The starting design is an antibody Fv modelled against a deazaflavin-dependent oxidoreductase of the nitroreductase family, from the Terrabacteria group.

Target: MSDWNDKVIAEFRANGGQVGGHFAGEPLLLLHTVGAKSGQPRVHPMMYQKVDGGYAVFASKAGAPTNPDWYHNLIANPQTRAEIGTDTVELVARVATGDERERIWSAQKAAYPFFAEYERKTTRQIPVVVLEPAP

Starting Fv: VH: EVHLVESGGGLVQPGRSLRLSCAASGFTIKLSDMHWVRQAPGKGLEWVSDINHKTGEAGYADSVKGRFTVSRDNAKNSLYLQMNSLRGEDTAIYYCAKSDMYLDDDGLFGNWVWGQGTTVTVSS VL: DIQMTQSPILLSASVGDRVTITCRASQSVDRLLNWYQQRTNGSPRLLIYAASNLQSGVPSRFSGSGSGTDFTLTINSLQPDDEADYYCQQNYDYSSYTFGAGTRLEIK

Structure prediction before any mutation:
Amino acid sequence: MSDWNDKVIAEFRANGGQVGGHFAGEPLLLLHTVGAKSGQPRVHPMMYQKVDGGYAVFASKAGAPTNPDWYHNLIANPQTRAEIGTDTVELVARVATGDERERIWSAQKAAYPFFAEYERKTTRQIPVVVLEPAP
Amino acid sequence: EVHLVESGGGLVQPGRSLRLSCAASGFTIKLSDMHWVRQAPGKGLEWVSDINHKTGEAGYADSVKGRFTVSRDNAKNSLYLQMNSLRGEDTAIYYCAKSDMYLDDDGLFGNWVWGQGTTVTVSS
Amino acid sequence: DIQMTQSPILLSASVGDRVTITCRASQSVDRLLNWYQQRTNGSPRLLIYAASNLQSGVPSRFSGSGSGTDFTLTINSLQPDDEADYYCQQNYDYSSYTFGAGTRLEIK
């Protein structure tokens, strides 16, 4: 999806972190990762859920049977950055577990009911990644 | 179970107006982007309009811009299409649809659910 | 608007045949392309999303491929119930969605 992602990234940066059309009013960030094998920088536009102390992103990949590459890259190098609005924020990624995961996941399914369909389409537990500000 | 039921179609003279309704059940209309799509007799599908669930902003195809207005009533769980200055080329079955899309690095996922349609005939 | 061109317009085939339907976009739509089936007097039904992913409940004899500008829907081992119109739809332009003009599949 690189040329579509490039379109979204350009619009995000030109408009203070907003992307129009279907995504107007949606919470968006640009996640910066480093390729686990290549070592090359990657930028991933994605929607997020604001959570206590940070931002949650979801490795849903629309219910595909495997986790997305950005998830693997992020777990291999959890110290990262995100562009949110016009700011660049230093973050550390962690995978939410237990009651925390279930609260965030339940809120996500309430806000975007088709996440329940993603969950049904796969046997993997979709990772909920919390991005917390770095100390 | 998601259902969309269109109504308000009929026979109307060119230059007149018509208002279509779409009653939604099995989901809350404010959580999904909503669309109107039409299909002229013997022709393919043409996207007409949408409304963004978060902002209420509307989009329109060039063929209807300035003549059609989409709106919703979240309390009635309903979508509407006000069609003004109707022309013969507006004759079609009009479908209401919902779409669910989420942005991540691996793509968009368009889970569109469609109503049964309501027929509009614009004829002298 | 991104124009979507389908071919063929009309396709006639027999039960058990393999058929292909193509869709070309006027510019790259990446993988953001859906395929729909519409039976006579029916509403459109999603078959394939994101070019190649089979929608839940759709038989595995349906498959999709392609990226960029050129896409293919393949139906293996045709069944009588596959007689329908088939449409591609681009989702690349998240402000405006366009459909192909359709392919009518007739089955004997």

Numbering runs sequentially along each chain. In CDR-H3, heavy-chain Tyr102 and Leu103 lie against hydrophobic target side chains and hydrogen-bond to the backbone of target Met47. The other heavy-chain loops meet the target around His22, Glu26 and Pro113, while the light chain gathers around target Trp4. Every structure here, and every gain, loss or neutral result, is a computational estimate rather than a measurement.

Each design is built on and compared with the best so far, called the reference. The first carries heavy-chain Glu57Asp, at a CDR-H2 residue that only grazes target Ala24. Predicted binding is essentially unchanged, and the start remains the reference. The shorter aspartate makes no lasting contact, suggesting that the glutamate's extra reach matters little.

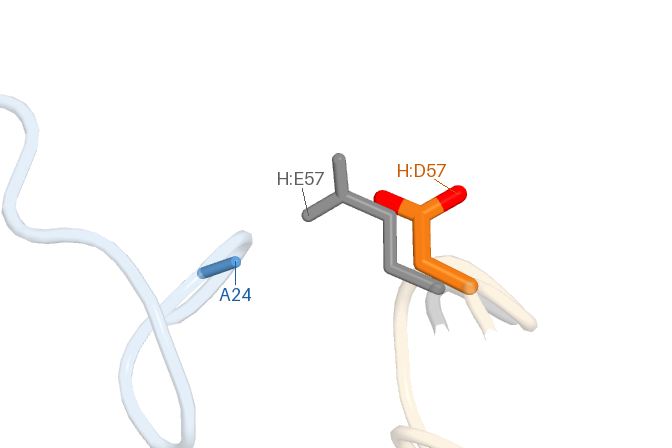
Heavy-chain Glu57Asp is shown with target Ala24, the old side chain in gray, the new in orange and the target in blue. The close-ups each come from a single predicted structure, whose polar contacts are dashed; the text counts only contacts that most of the models share.

Heavy-chain Leu31Lys/Asp33Asn comes with light-chain Leu32Ile. The heavy-chain leucine rests on target Pro113, the aspartate hydrogen-bonds to target His22, and the light-chain leucine lies against target Trp4. This design ranks better and becomes the reference. Heavy-chain Lys31 brushes target Ala110, the asparagine touches His22 without the hydrogen bond, and the isoleucine stays on Trp4. Heavy-chain Met101 gains packing against target Phe23, which may help, but no single mutation can be credited.

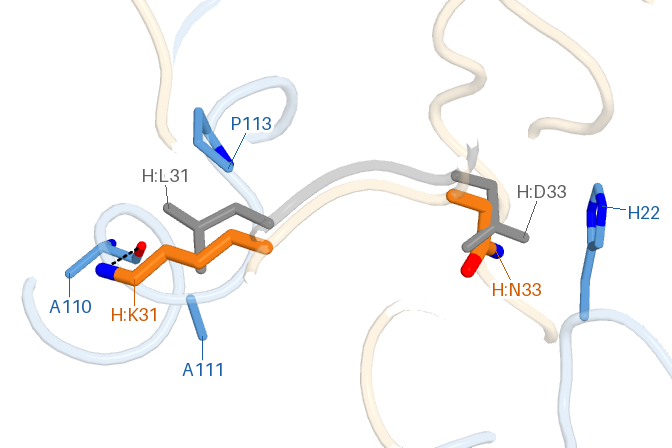
Heavy-chain Leu31Lys/Asp33Asn is shown with target His22, Ala110, Ala111 and Pro113.

Heavy-chain Asn33Asp/Phe109Tyr with light-chain Ile32Leu restores the original residues beside target His22 and Trp4, and adds a hydroxyl to a ring touching target Trp4 and Phe23. Predicted affinity falls. The aspartate recovers its hydrogen bond, but the tyrosine leaves both aromatic partners and only skims target Tyr118. That lost packing or the reversions could be responsible.

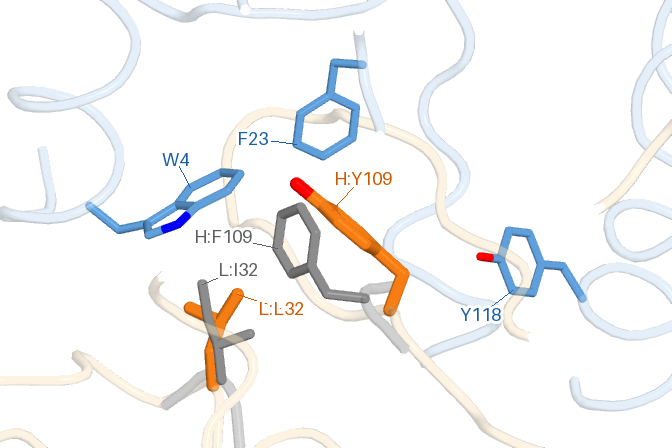
Heavy-chain Phe109Tyr and light-chain Ile32Leu appear with target Trp4, Phe23 and Tyr118.

Heavy-chain Asp50His/Tyr102Leu is combined with light-chain Asp30Pro. Heavy-chain Asp50 scarcely reaches target His22, whereas the tyrosine sits among target Met47, Tyr112, Phe114 and Phe115, hydrogen-bonding to target Gln108 and the Met47 backbone. Light-chain Asp30 bonds to target Ser2 and the backbone of Asp3 and Trp4. The predicted loss is large, and no reliable pose emerges. Neither leucine nor proline can make side-chain hydrogen bonds, a plausible cost.

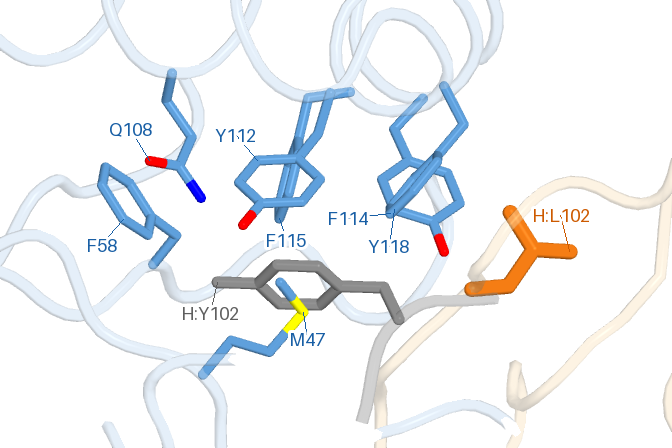
Heavy-chain Tyr102Leu is drawn with target residues including Met47, Gln108, Tyr112 and Phe114.

Heavy-chain Met101Asp, alone, replaces a CDR-H3 side chain lying against target His22 and Phe23. Predicted binding is improved, and the mutation is carried forward. The aspartate keeps the Phe23 contact, and light-chain Tyr94 gains a backbone hydrogen bond to target His22. A shorter, polar residue may let this target loop settle more comfortably.

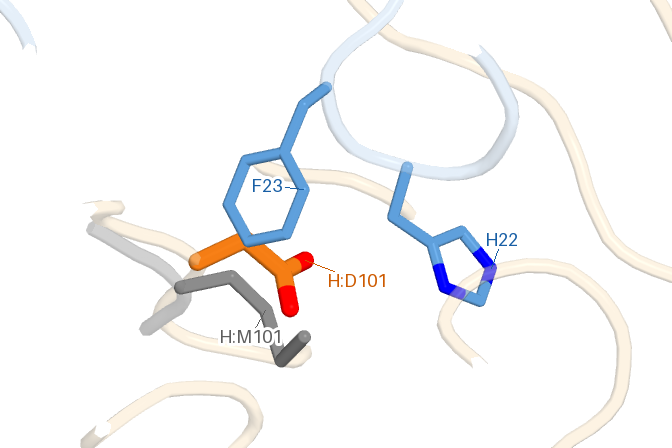
Heavy-chain Met101Asp is shown with target His22 and Phe23.

Light-chain Asp30Thr/Tyr49Lys/Tyr94Asp alters hydrogen-bond partners of target Ser2, Lys121 and Glu11, respectively. Light-chain Tyr94 also covers target Trp4, Lys7, Val19, Gly20 and Phe23. The design ranks far worse and cannot be placed with confidence. Exchanging that broad ring for a carboxylate near target Glu11 is a likely contributor.

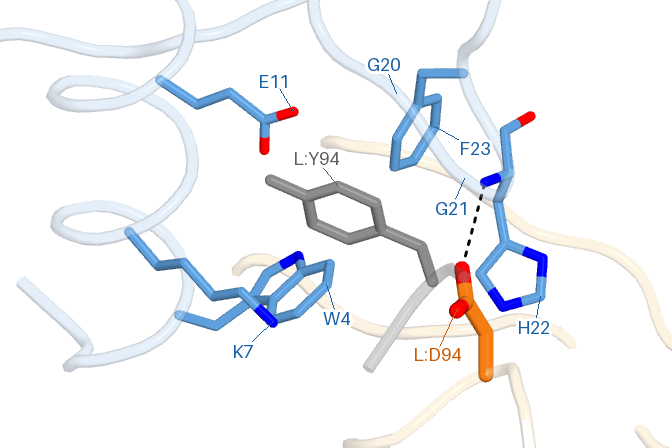
Light-chain Tyr94Asp appears with target residues including Trp4, Lys7, Glu11 and Phe23.

In heavy-chain His53Phe/Asp104Asn/Phe109Leu, the outgoing histidine bonds to target Glu26, the aspartate lies loosely near target Met46 and Ser60, and the phenylalanine touches target Trp4 and Phe23. The result is a poorer predicted binder. The asparagine gains a hydrogen bond to Ser60, but heavy-chain Phe53 has no stable partner and the leucine moves to target Ala62. The lost contacts seem to outweigh the new ones.

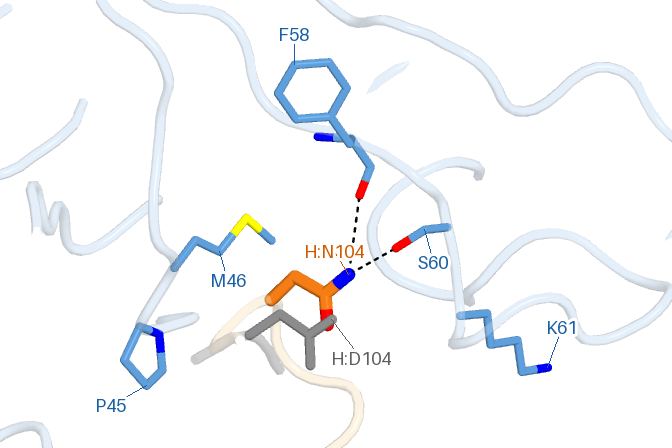
Heavy-chain Asp104Asn is shown with target Pro45, Met46, Phe58, Ser60 and Lys61.

Heavy-chain Asp100His/Tyr102Lys/Asp104Ser replaces an aspartate on target Phe114, the tyrosine bridging target Met47 and Gln108, and the loosely engaged aspartate. Predicted affinity falls sharply. The histidine touches target Phe114 and Tyr118 and the serine stays marginal, while the lysine turns to target Ala62 and Tyr118. Heavy-chain Leu103 also loses its backbone pairing with Met47, suggesting a less securely seated loop.

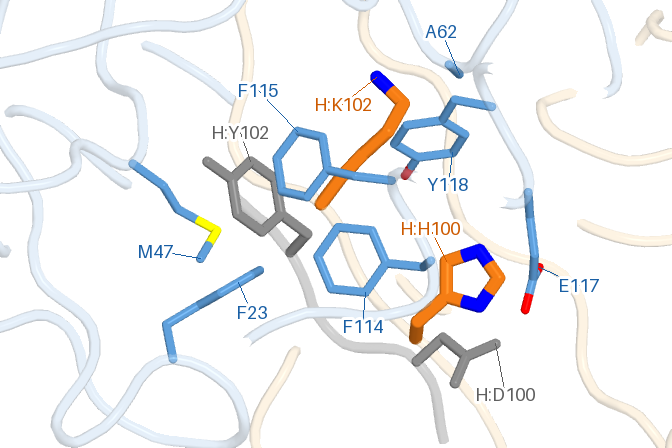
Heavy-chain Asp100His/Tyr102Lys appears with target residues including Met47, Ala62, Phe114 and Tyr118.

Heavy-chain Tyr102Glu changes only that tyrosine, with its aromatic packing and bonds to target Met47 and Gln108. Predicted binding is reduced. Glutamate still touches target Phe114 and Phe115 and finds hydrogen bonds to target Ser60 and Tyr118, but loses Met47, Gln108 and Tyr112. This largely hydrophobic site appears to suit a hydroxyl-bearing ring better than a charge.

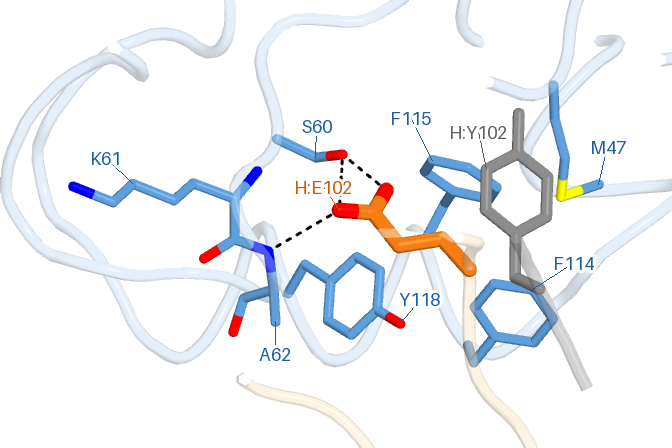
Heavy-chain Tyr102Glu is drawn with target residues including Met47, Ser60, Phe114 and Tyr118.

Light-chain Val29Ile/Tyr97Gly enlarges a valine with no regular target contact and removes a ring that touches and hydrogen-bonds to target His22. There is a predicted gain, and both mutations enter the reference. Neither new residue engages the target. Elsewhere, heavy-chain Lys54 bonds to target Tyr112, the heavy-chain Asp104 backbone bonds to target Trp4, and heavy-chain Leu108 reaches target Lys61, although other hydrogen bonds disappear. The benefit is probably indirect, perhaps from room for the loops to adjust.

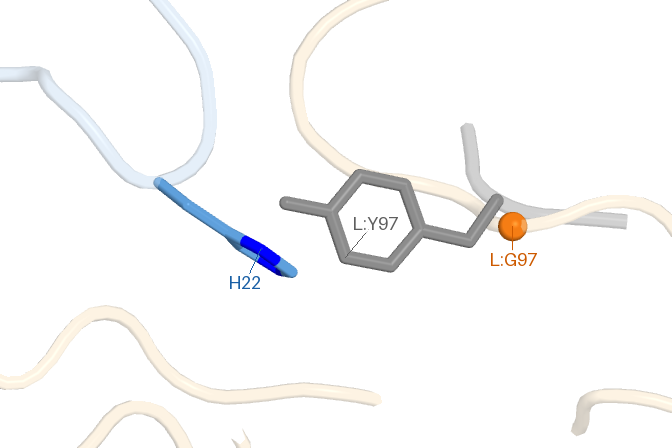
Light-chain Tyr97Gly is shown with target His22.

Heavy-chain Tyr102Arg with light-chain Ser95Asn changes the tyrosine beside target Met47 and a serine resting on target Gly21 and His22. The pair ranks far worse. The asparagine hydrogen-bonds to both of those loop residues, but the arginine lies against target Phe114 and Tyr118, without the bonds to Met47 and Gln108. As with glutamate, losing the tyrosine's contacts is the likelier cause.

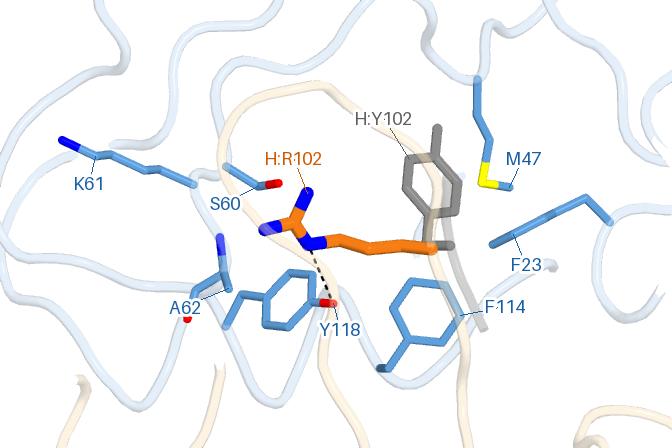
Heavy-chain Tyr102Arg appears with target residues including Met47, Phe114 and Tyr118.

Heavy-chain Thr55Ile/Ser99Gln joins light-chain Ser95Thr. The original threonine touches target Ala24, the heavy-chain serine grazes target His22, and the light-chain serine meets target Gly21 and His22. Predicted binding is greatly reduced. Isoleucine keeps Ala24 and glutamine remains peripheral, while light-chain Thr95 loosens its hold. The reference's recently gained heavy-chain contacts to target Tyr112, Trp4 and Lys61 vanish, so added bulk may disturb the wider fit.

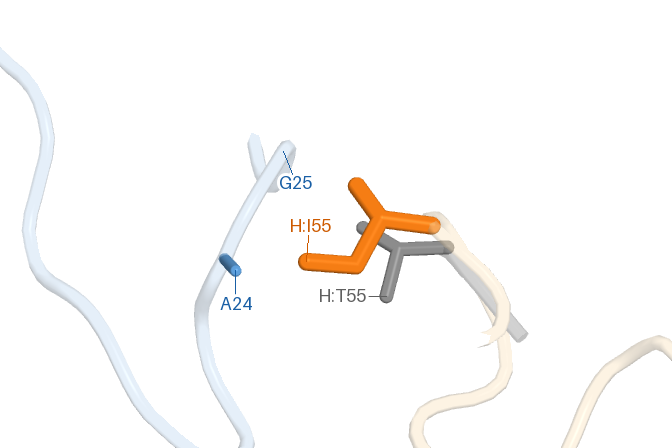
Heavy-chain Thr55Ile is shown with target Ala24 and Gly25.

Heavy-chain Ser99Leu/Phe109Tyr with light-chain Asp30Gly alters the serine near target His22, the ring on target Trp4 and Phe23, and the aspartate holding target Ser2 through Trp4. This is a much poorer predicted binder. Leucine hardly reaches His22, tyrosine shifts to target Ala62, and glycine makes no lasting contact. Weakening the grip around Trp4 from both chains may explain the drop.

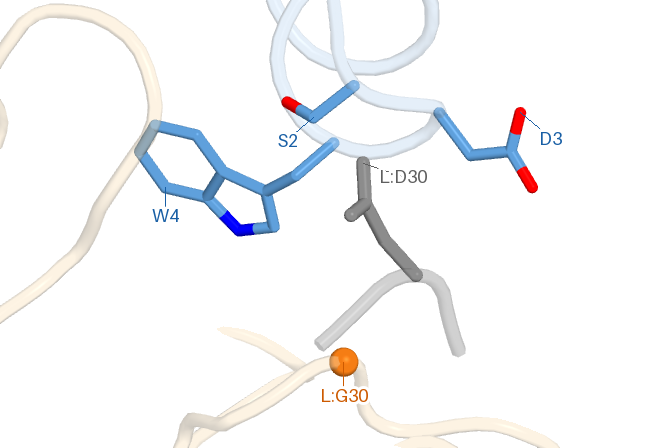
Light-chain Asp30Gly is drawn with target Ser2, Asp3 and Trp4.

Heavy-chain Asp100Tyr/Asp101Tyr replaces one aspartate against target Phe114 and another that now hydrogen-bonds to target His22 and touches Phe23. A large predicted loss follows. The first tyrosine spreads over target Tyr112, Pro113 and Phe114, while the second keeps only packing against His22. The pose shifts and CDR-H1 contacts are lost, suggesting that the two rings do not fit the existing arrangement.

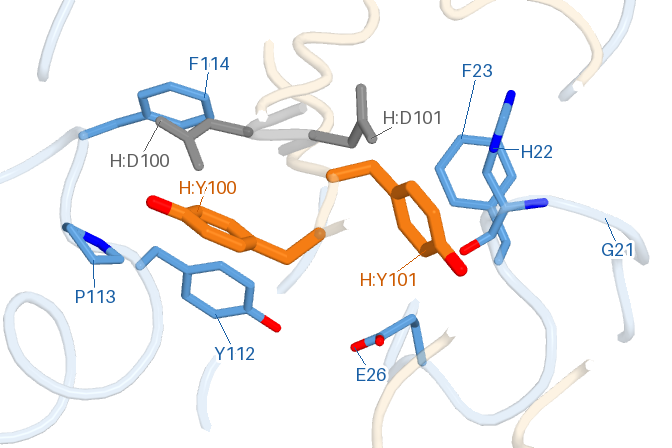
Heavy-chain Asp100Tyr/Asp101Tyr appears with target residues including His22, Phe23, Tyr112 and Phe114.

Heavy-chain Tyr102Val with light-chain Ser95Asn revisits the tyrosine bonded to target Met47 and Gln108 and the serine on target Gly21 and His22. Predicted affinity falls steeply. The asparagine bonds to the Gly21 backbone, and valine contacts target Met47, Phe114, Phe115 and Tyr118 without hydrogen bonds. Hydrophobic contact alone seems insufficient, though the asparagine's effect is not isolated.

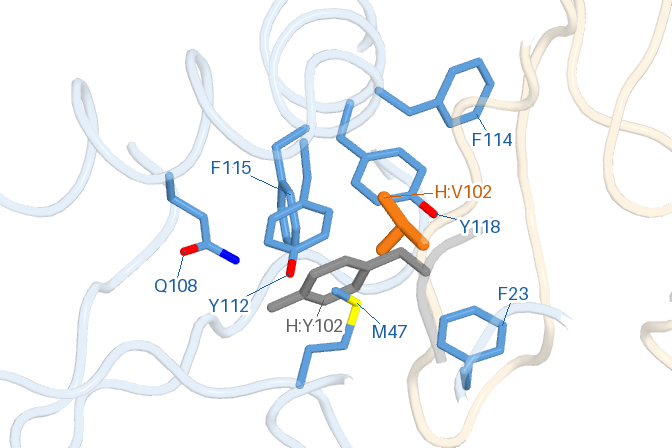
Heavy-chain Tyr102Val is shown with target residues including Met47, Gln108, Phe114 and Phe115.

Heavy-chain Tyr102Phe/Asp104Glu/Asp106Leu removes that same tyrosine's hydroxyl, lengthens an aspartate contacting target Trp4 and Met46, and replaces another lying against target Lys61. It ranks far worse, with no dependable pose to inspect. The hydroxyl may matter, but so may either accompanying mutation, including the loss of negative charge beside Lys61.

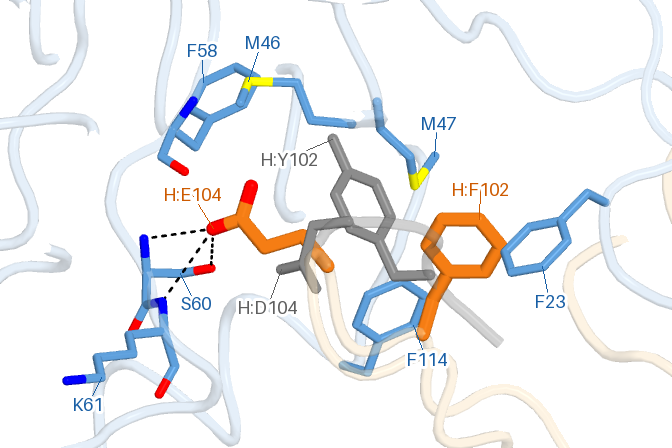
Heavy-chain Tyr102Phe/Asp104Glu is drawn with target residues including Met46, Met47, Ser60 and Phe114.

In heavy-chain Lys31Leu/Asn52Arg/Leu108Phe, the outgoing lysine bonds to the target backbone at Ala110, the asparagine does so at Gly21 and Ala24, and the leucine touches target Lys61 and Ala62. Predicted binding is much reduced. The new leucine and arginine make only glancing contacts, and phenylalanine moves onto target Trp4, His22 and Phe23. Heavy-chain Asn33 and His35 lose His22, so the new packing may come at the expense of established contacts.

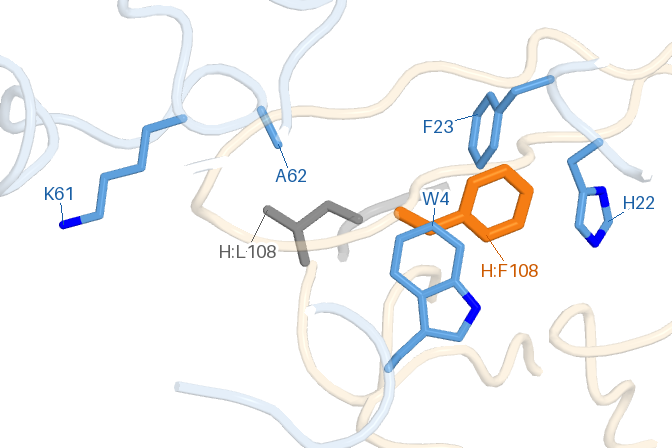
Heavy-chain Leu108Phe appears with target Trp4, His22, Phe23, Lys61 and Ala62.

The best design overall carries heavy-chain Leu31Lys/Asp33Asn/Met101Asp and light-chain Val29Ile/Leu32Ile/Tyr97Gly. It ranks far better than the start, and its interface is predicted with confidence.

Final Fv: VH: EVHLVESGGGLVQPGRSLRLSCAASGFTIKKSNMHWVRQAPGKGLEWVSDINHKTGEAGYADSVKGRFTVSRDNAKNSLYLQMNSLRGEDTAIYYCAKSDDYLDDDGLFGNWVWGQGTTVTVSS VL: DIQMTQSPILLSASVGDRVTITCRASQSIDRILNWYQQRTNGSPRLLIYAASNLQSGVPSRFSGSGSGTDFTLTINSLQPDDEADYYCQQNYDYSSGTFGAGTRLEIK

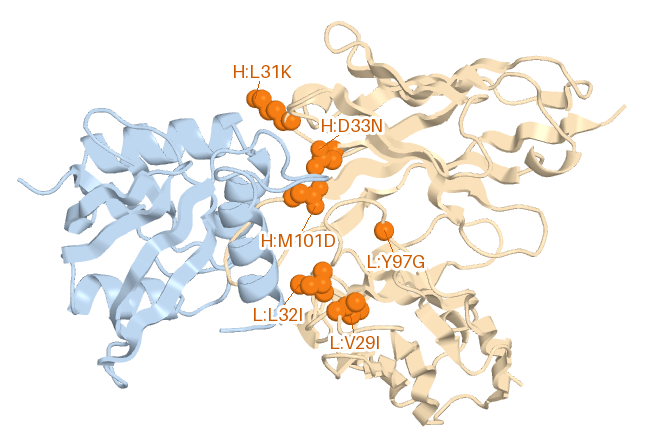
The whole final complex shows the target in pale blue, the binder in pale orange and side chains that differ from the start as orange spheres.

The predictions favor a binder anchored at target Met47 by heavy-chain Tyr102 and Leu103. The tyrosine combines aromatic packing with hydrogen bonding, and every design replacing it ranks worse, although only glutamate is tested alone. The leucine, never varied, supplies hydrophobic packing and backbone pairing. Around target Trp4, the favored set is a hydrogen-bonding light-chain Asp30 with aromatic light-chain Tyr92 and Tyr94 and heavy-chain Phe109, judging from contacts and combined mutations.

Along the target loop from Gly21 to Glu26, the predictions favor compact polar residues, most clearly heavy-chain Asp101, alongside heavy-chain Asn33 and Asn52 and light-chain Ser95. Heavy-chain His53 and Lys54 supply polar and positive partners for target Glu26. Light-chain Gly97 is best kept together with Ile29. Avoid adding bulk around target His22, putting charge at heavy-chain position 102, or giving up hydrogen bonds to the target backbone for extra packing, since many poorer predicted binders gain new contacts while losing established ones.